# Changing a nanobody against a DUF3090 family protein

Target, a DUF3090 family protein from Actinomycetota: MGESVEFESVEFITAGAVGEPGERAFYVQAEGEGQRVALLAEKTQIRSLAQLAQELLGRAGITVTPDDLDEASQRLREPVEPWWRAGSMSLGMDDEAERFVLEVEELPEELDPAEEPGEARFWMTREQLTALAAYAAYAVEAGARETCRLCSRPIDPVEGHVCPAQNGHGPLTT

Starting nanobody, numbered sequentially: QVQLQESGGGLVQAGGSLRLSCAASGSNFIPGRMGWYRQAPGKQREFVAISLLGRTEYAGSVKGRFTISRDNAKNTVYLQMNSLEPEDTAVYYCNVRLQGQDYWGQGTQVTVSA

Co-folded model of the target and the binder:
């Protein structure tokens, strides 16, 4: 059984990935009240979270666009040491659509109904959820999971990568 | 409070298909866990299918024949039931988990005739 937490106003929240190509790990990470919490997730969960966030923001009249992407501010903060594996994730907002909550329940390793799963609740602003949604979508498609071994810059799976460490640059194509 | 509205049940011949729907009321949330359970007369309620965020699971007896899906814009979960057998006859219940609580629909009857 895992630890539980509720941040009534996160200082930071994001969802994305770290690690080498082919061995990436995905997380939800939040900071608040002097704590940093990370929850281990699957790529498909992070993709779905981005979609849920876009849907809920849309009900509030907000469209997430590529201009909302801020990779530097949303990058996972290392080292990432997850508390437990995420099971279900739910998203909610208050009546004024000014505050949003991400609720995550621990994925039980066993089917034991007597064990209490960990729970996490992260309250955030519209701006924080918008940034999370943009970055999560980016991280799932292309971003942090592929980096150049020479310069450590991300490799775009569609456009490729122009490596500044290699003499005689040329765009990489997929 | 979350209210669940199931629909799509009915009478069908063996080998036929039905599609169940369950809409969760409310616009201020999107549940991460939605699922289907069933209860035949004289038996305990049993798991059928569950949609977690980014993952689905099925009972062994329905795997390959039933497909769960969801429409988050409508807070709705679906159960497409193909190749129905008389043993699938039961009341089917929608389940949603939100804020640590389980919510259940009133159930919809599915009857599969030989």
């Amino acid at each position: 059984m895992g630890e539980s937490v509720e941040f009534e106003s996160v200082e930071f929240i994001t969802a994305g990935a770290v690690g080498e190509p082919g061995e990436r790990a995905f997380y939800v990470q939040a900071e608040g009240e002097g704590q940093r919490v990370a929850l281990l997730a699957e790529k498909t969960q992070i993709r779905s979270l981005a979609q849920l966030a876009q849907e809920l923001l849309g009900r509030a009249g907000i469209t997430v666009t590529p201009d909302d992407l801020d990779e530097a501010s949303q990058r996972l903060r290392e080292p990432v040491e997850p508390w437990w594996r995420a099971g279900s994730m739910s998203l909610g907002m208050d009546d004024e659509a000014e505050r949003f909550v991400l609720e995550v329940e621990e994925l039980p390793e066993e089917l034991d109904p007597a064990e209490e799963p960990g729970e996490a609740r992260f309250w955030m602003t519209r701006e924080q959820l918008t940034a999370l949604a943009a970055y999560a979508a980016y991280a799932v498609e292309a971003g942090a999971r592929e980096t150049c071994r020479l310069c450590s810059r991300p490799i775009d799976p569609v456009e490729g990568h122009v490596c500044p460490a290699q003499n005689g640059h040329g765009p990489l194509t997929t | 409070q979350v209210q669940l509205q199931e629909s799509g049940g009915g009478l069908v011949q063996a080998g036929g298909s039905l599609r169940l729907s369950c809409a969760a009321s409310g616009s201020n949330f999107i549940p991460g866990r939605m699922g289907w359970y069933r209860q035949a007369p004289g038996k305990q309620r049993e798991f059928v299918a569950i949609s977690l965020l980014g993952r689905t699971e099925y009972a062994g007896s329905v795997k390959g024949r039933f497909t769960i899906s969801r429409d988050n814009a409508k807070n709705t979960v679906y159960l497409q039931m193909n190749s129905l057998e008389p043993e699938d006859t039961a009341v089917y219940y929608c389940n949603v988990r939100l804020q640590g609580q389980d919510y259940w629909g009133q159930g919809t009857q599915v009857t599969v005739s030989a």

All structures and outcomes here are computed predictions, untested by experiment.

## Step 1: G54A

Q: Binder G54, in CDR2, makes a backbone hydrogen bond to target T44. Following G54A, how does predicted binding compare with the starting design?

A: It is better, and this becomes the running best. Alanine packs against target T44 and Q45 in place of that bond; its methyl probably fills a small gap beside the helix.

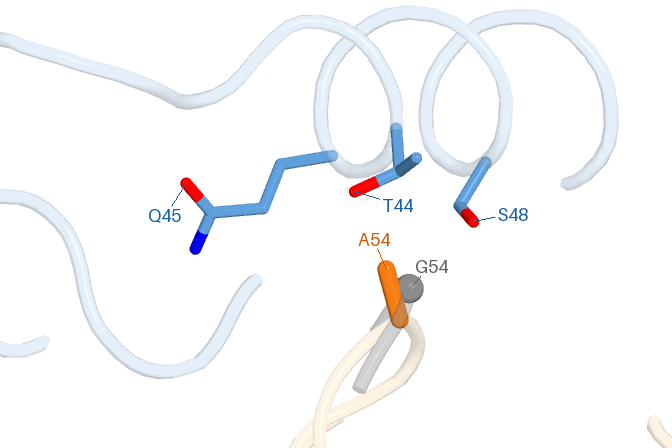
G54A beside target T44, Q45 and S48, with old side chains gray, new ones orange and target residues blue. These views use one predicted model apiece and draw its polar contacts as dashes; a bond that most other predictions lack is treated as absent in the text.

## Step 2: R33M/L53G

Q: Binder R33 (CDR1) forms a salt bridge with target E105, and binder L53 (CDR2) rests on target S48 and L52. After R33M/L53G, is binding more or less avid?

A: Less avid, the prediction suggests. Methionine only grazes target S88, and glycine holds no lasting contact. Binder R55 pairs with target E109, but binder E57 also nears that like charge. Either the lost bridge or the lost packing could be responsible.

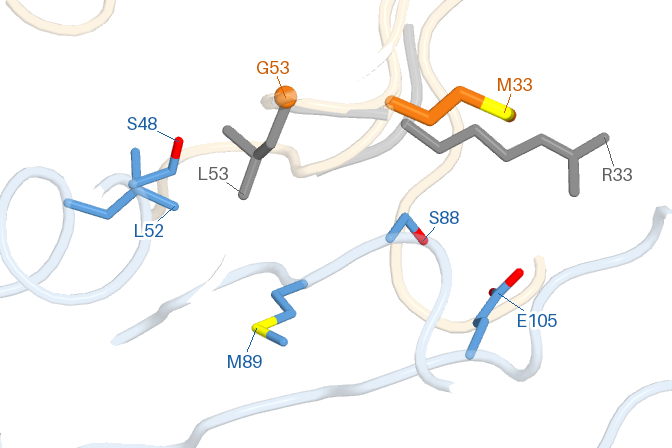
R33M/L53G with target S48, L52, S88, M89 and E105.

## Step 3: I30L/R97H

Q: Binder I30 (CDR1) nestles against target L52, E55, L56 and R59, with a backbone bond to L91. Binder R97 (CDR3) bridges to target E105. Is I30L/R97H deleterious?

A: Yes, predicted binding falls. Leucine keeps the same partners, while histidine merely brushes target S90 and E105. A new bridge from binder R55 to target E42 apparently cannot compensate. Neither change can be blamed alone.

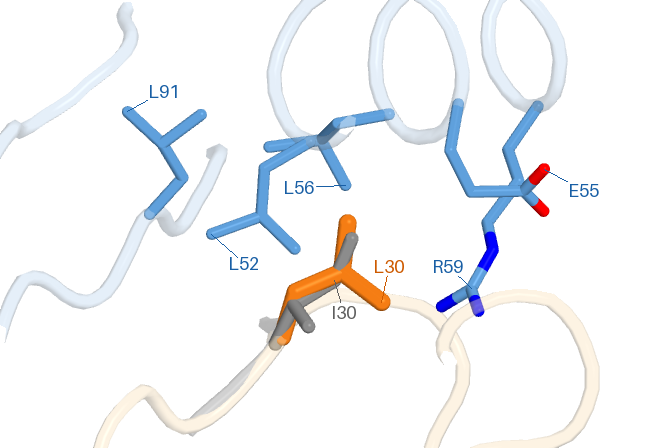
I30L with target L52, E55, L56, R59 and L91.

## Step 4: P31N

Q: Binder P31, in CDR1, lightly touches target M89 and S90. Should P31N go into affinity maturation?

A: No; it is predicted to undermine binding severely. No reliable pose emerges. Proline restricts the backbone, so its job may be to shape the loop.

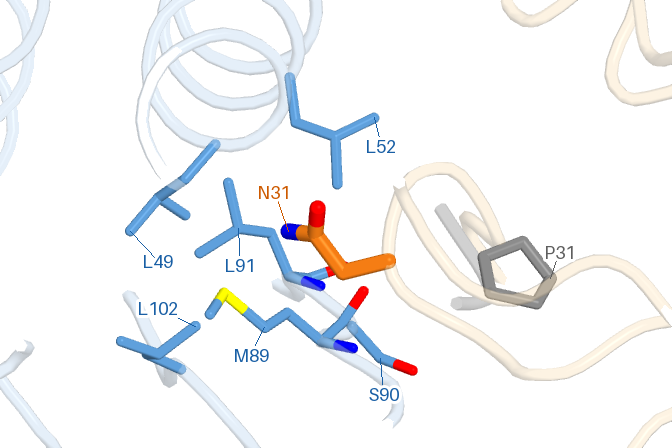
P31N laid onto the earlier pose, near target M89, S90 and L91.

## Step 5: I30F

Q: Binder I30 sits against the target helix bearing L52 and L56. Should I30F bind worse than the running best?

A: Yes, far worse by prediction. Phenylalanine meets the same residues, but binder framework residues N72 and N75 lose their hydrogen bonds to target R59, while binder A73 gains one. The ring may fit poorly where isoleucine sat.

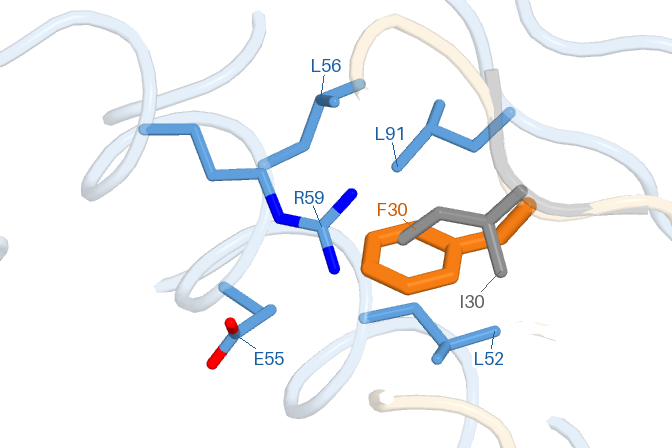
I30F with target L52, E55, L56, R59 and L91.

## Step 6: R97N

Q: Binder R97 packs against target E105 and pairs with its charge. Would R97N help or hurt?

A: Hurt, in the model. Asparagine scarcely reaches target S90 and E105. Like histidine, it probably lacks the length and dependable positive charge this site suits.

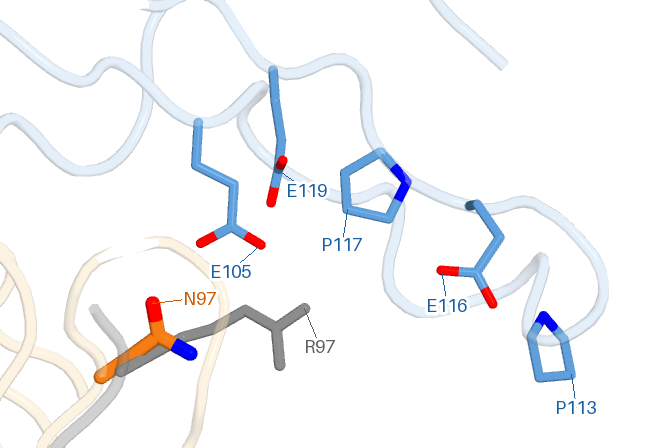
R97N with target E105, E116 and E119.

## Step 7: G32A/G100L

Q: Binder G32 (CDR1) and G100 (CDR3) hydrogen-bond through their backbones to target S90 and E103, respectively. Following G32A/G100L, how does binding compare with the running best?

A: It is predicted to be much worse. The model cannot place the binder with confidence. Glycine permits tight approaches and unusual backbone angles, which either position might need.

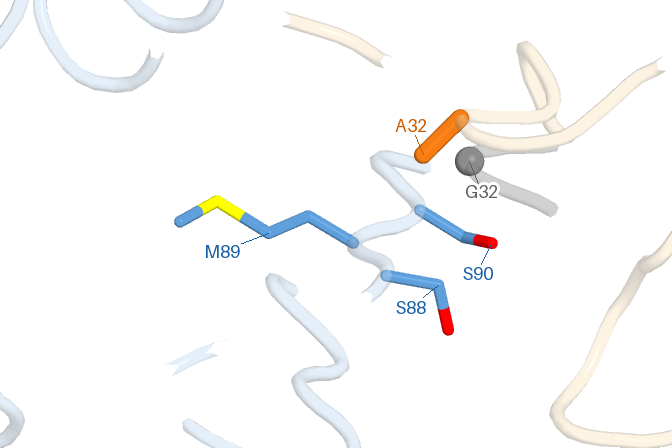
G32A with target S88, M89 and S90.

## Step 8: I30Q/I50W

Q: Binder I30 lies against target L52 and L56, whereas binder I50 (CDR2) has no stable target contact. After I30Q/I50W, is binding more or less avid?

A: Far less avid, as computed. The pose becomes uncertain. Polar glutamine may suit the leucines poorly, or bulky tryptophan may disturb the nanobody itself.

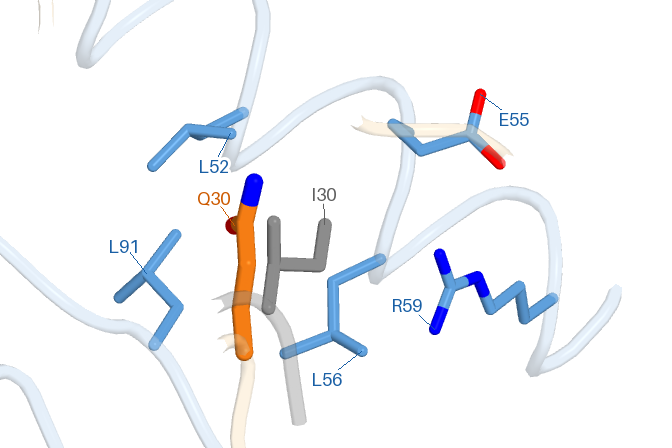
I30Q laid onto the earlier pose, with target L52, E55, L56, R59 and L91.

## Step 9: L52Y

Q: The binder's own L52, in CDR2, leans on target S88. Is L52Y deleterious?

A: Yes, predicted binding weakens. Tyrosine still leans on target S88, so the contacts do not explain the decline.

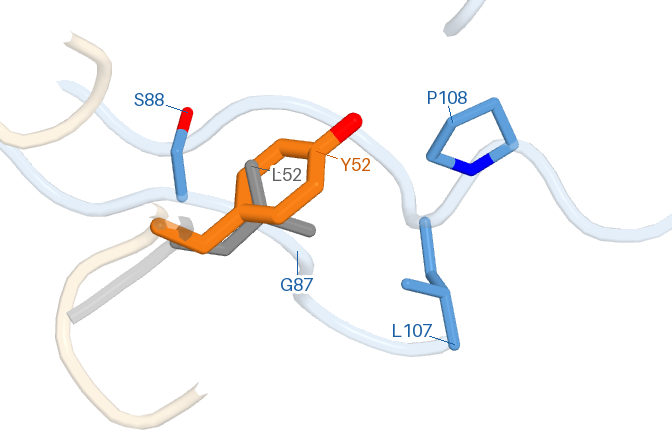
Binder L52Y with target G87, S88, L107 and P108.

## Step 10: I30L

Q: Binder I30 touches target L52, E55, L56 and R59. Should I30L, on its own, go into affinity maturation?

A: No; predicted binding drops sharply, although every partner remains. Moving the side chain's branch point may spoil a close fit. The drop exceeds that of I30L/R97H, a warning against simply adding up effects.

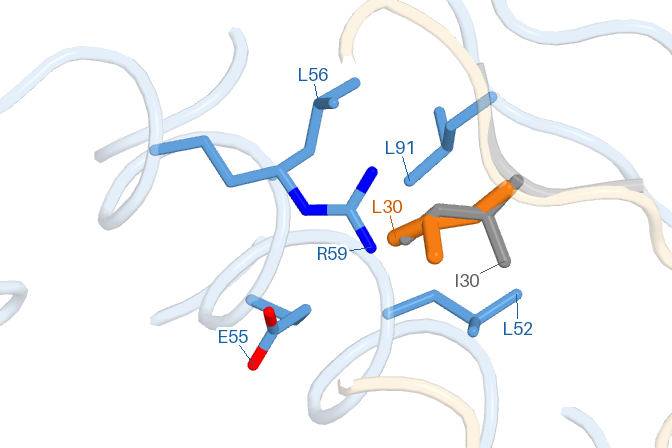
I30L alone, with target L52, E55, L56, R59 and L91.

## Step 11: S27R/R55I

Q: Binder S27 (CDR1) bonds through its backbone to target R59, and binder R55 (CDR2) lies against target L107. Should S27R/R55I bind worse than the running best?

A: No, it is expected to bind better, and both changes are carried forward. Binder R27 keeps the bond, packs along target R59 and adds a hydrogen bond to that residue's backbone. Binder I55 skims target Q45 and L107, and binder Q99 gains a backbone bond to target R121. The extra grip on target R59 may help, but neither change is tested alone.

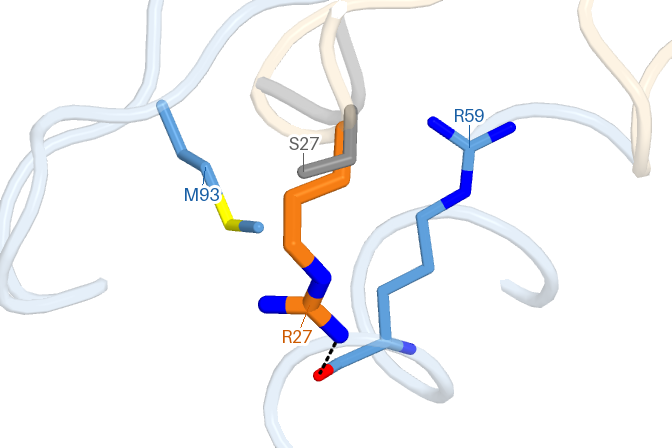
S27R with target R59 and M93.

## Step 12: N28W

Q: Binder N28 (CDR1) packs and pairs backbones with target M93, and hydrogen-bonds to target D95. Would N28W help or hurt?

A: Hurt, according to the prediction. Tryptophan covers target M93, D94 and D95 but forfeits the D95 bond, and binder Q99 loses contacts with target E103 and R121. This acidic loop seems to prefer a small polar partner.

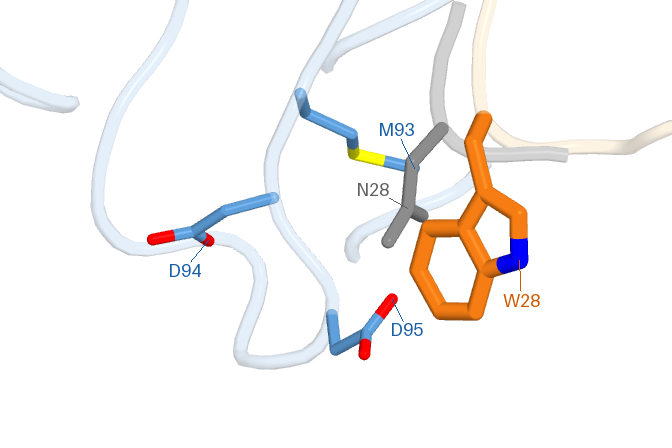
N28W with target M93, D94 and D95.

## Step 13: I30T/G100Y

Q: Binder I30 contacts target L52, E55, L56 and R59, while binder G100 now just brushes target E103, E119 and R121. Following I30T/G100Y, how does binding compare with the running best?

A: It is modelled as far worse. Threonine retains only target L52 and the L91 backbone bond. Tyrosine gains packing on target E105, E119 and R121, though binder Q99 loses its R121 bond. Thinner helix packing is a plausible cause, but tyrosine may share the blame.

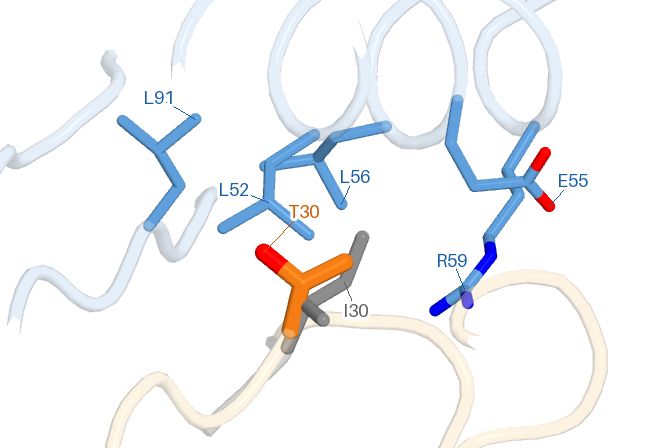
I30T with target L52, E55, L56, R59 and L91.

## Step 14: P31I

Q: Binder P31 makes only glancing contact with target M89 and S90. After P31I, is binding more or less avid?

A: Less avid, by prediction. Isoleucine grazes target S90. Around target R59, binder R27's packing and N75's bond disappear, while binder A73 gains a bond. As with asparagine, losing proline's rigidity may unsettle CDR1.

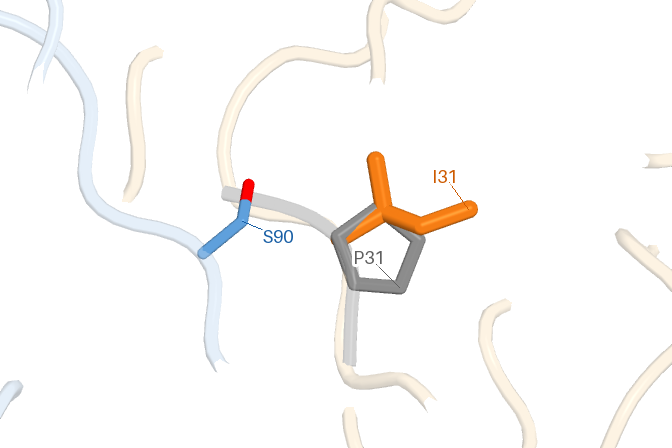
P31I beside target S90.

## Step 15: L52F

Q: Binder L52 rests on target S88. Is L52F deleterious?

A: Yes, severely so in the prediction. Phenylalanine additionally reaches target L107, P108 and L111, and binder F47 and I55 gain packing, but binder R27 stops packing against target R59. The fit may have shifted; more contact need not mean a better interface.

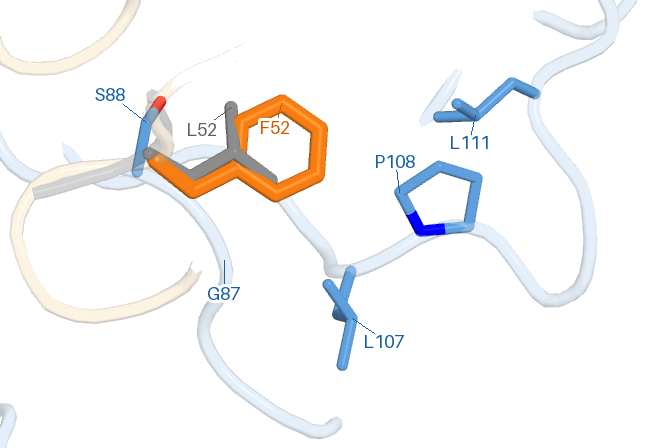
Binder L52F with target G87, S88, L107, P108 and L111.

## Step 16: Q99Y

Q: Binder Q99 (CDR3) packs against target E103 and makes backbone bonds to target E103 and R121. Should Q99Y go into affinity maturation?

A: Yes; it is predicted to boost binding and joins the running best. Tyrosine keeps both bonds and packs against target V101 instead. Its ring probably covers that nonpolar strand residue better than glutamine can.

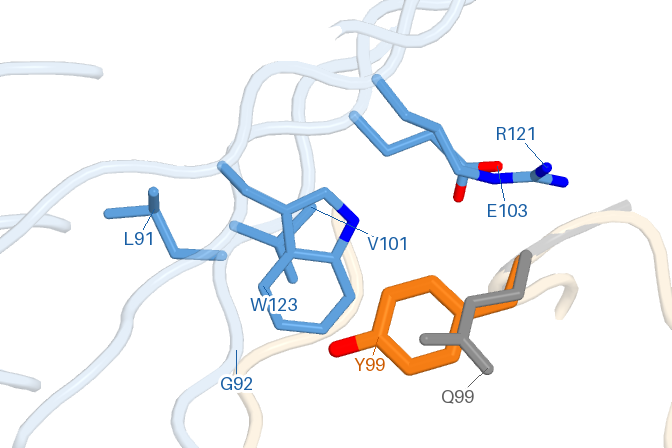
Q99Y with target V101, E103 and R121.

## Step 17: L52E

Q: Binder L52 sits against target S88. Should L52E bind worse than the running best?

A: Yes, it is expected to bind far worse. Glutamate still touches target S88, and binder G32 and L53 gain contacts with target M89. However, salt bridges from binder R33 to target E105 and binder R97 to target E119 vanish. Since both aromatics also fare poorly, leucine's size and neutrality may best preserve the surrounding arrangement.

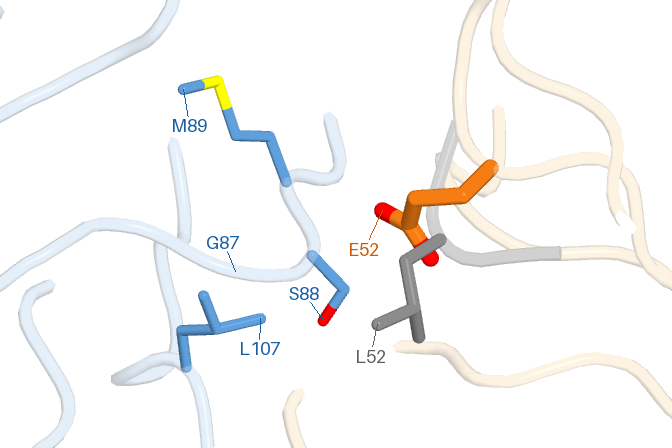
Binder L52E with target G87, S88, M89 and L107.

## What this target wants

The overall best design carries S27R/G54A/R55I/Q99Y. It has a confidently modelled interface and is predicted to bind far better than the start.

Final sequence: QVQLQESGGGLVQAGGSLRLSCAASGRNFIPGRMGWYRQAPGKQREFVAISLLAITEYAGSVKGRFTISRDNAKNTVYLQMNSLEPEDTAVYYCNVRLYGQDYWGQGTQVTVSA

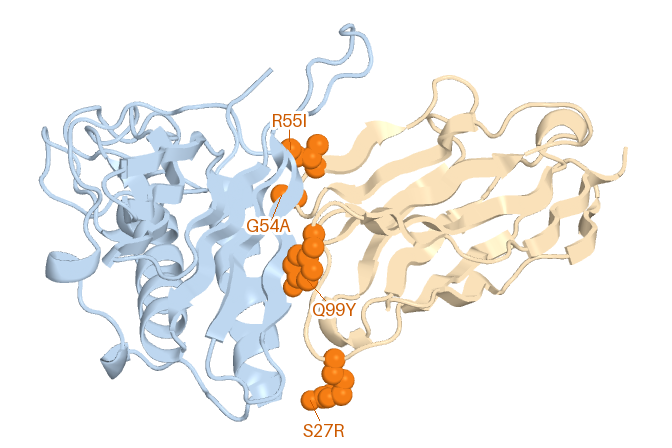
The final complex, with the target pale blue, the binder pale orange and changed side chains as orange spheres.

In CDR1, the predictions favor isoleucine at binder 30 against target L52 and L56, proline at 31, and small polar N28 beside target D95. Binder R27, F29, N72 and N75 hold target R59 through hydrogen bonds.

In CDR2, they favor leucine at binder 52 and a small methyl at 54 against target T44 and Q45. Binder L53 and I55 add nonpolar packing, though neither is tested alone.

On the target's strands, they favor long positive side chains, binder R33 and especially R97, facing target E105 and E119, plus aromatic Y99 over target V101.

The predictions argue against replacing binder I30 or P31, even conservatively at 30, and against shortening R97, adding bulk at 28, or putting a ring or negative charge at 52. Binder G32 and G100 are safest kept, although that evidence comes only from paired changes.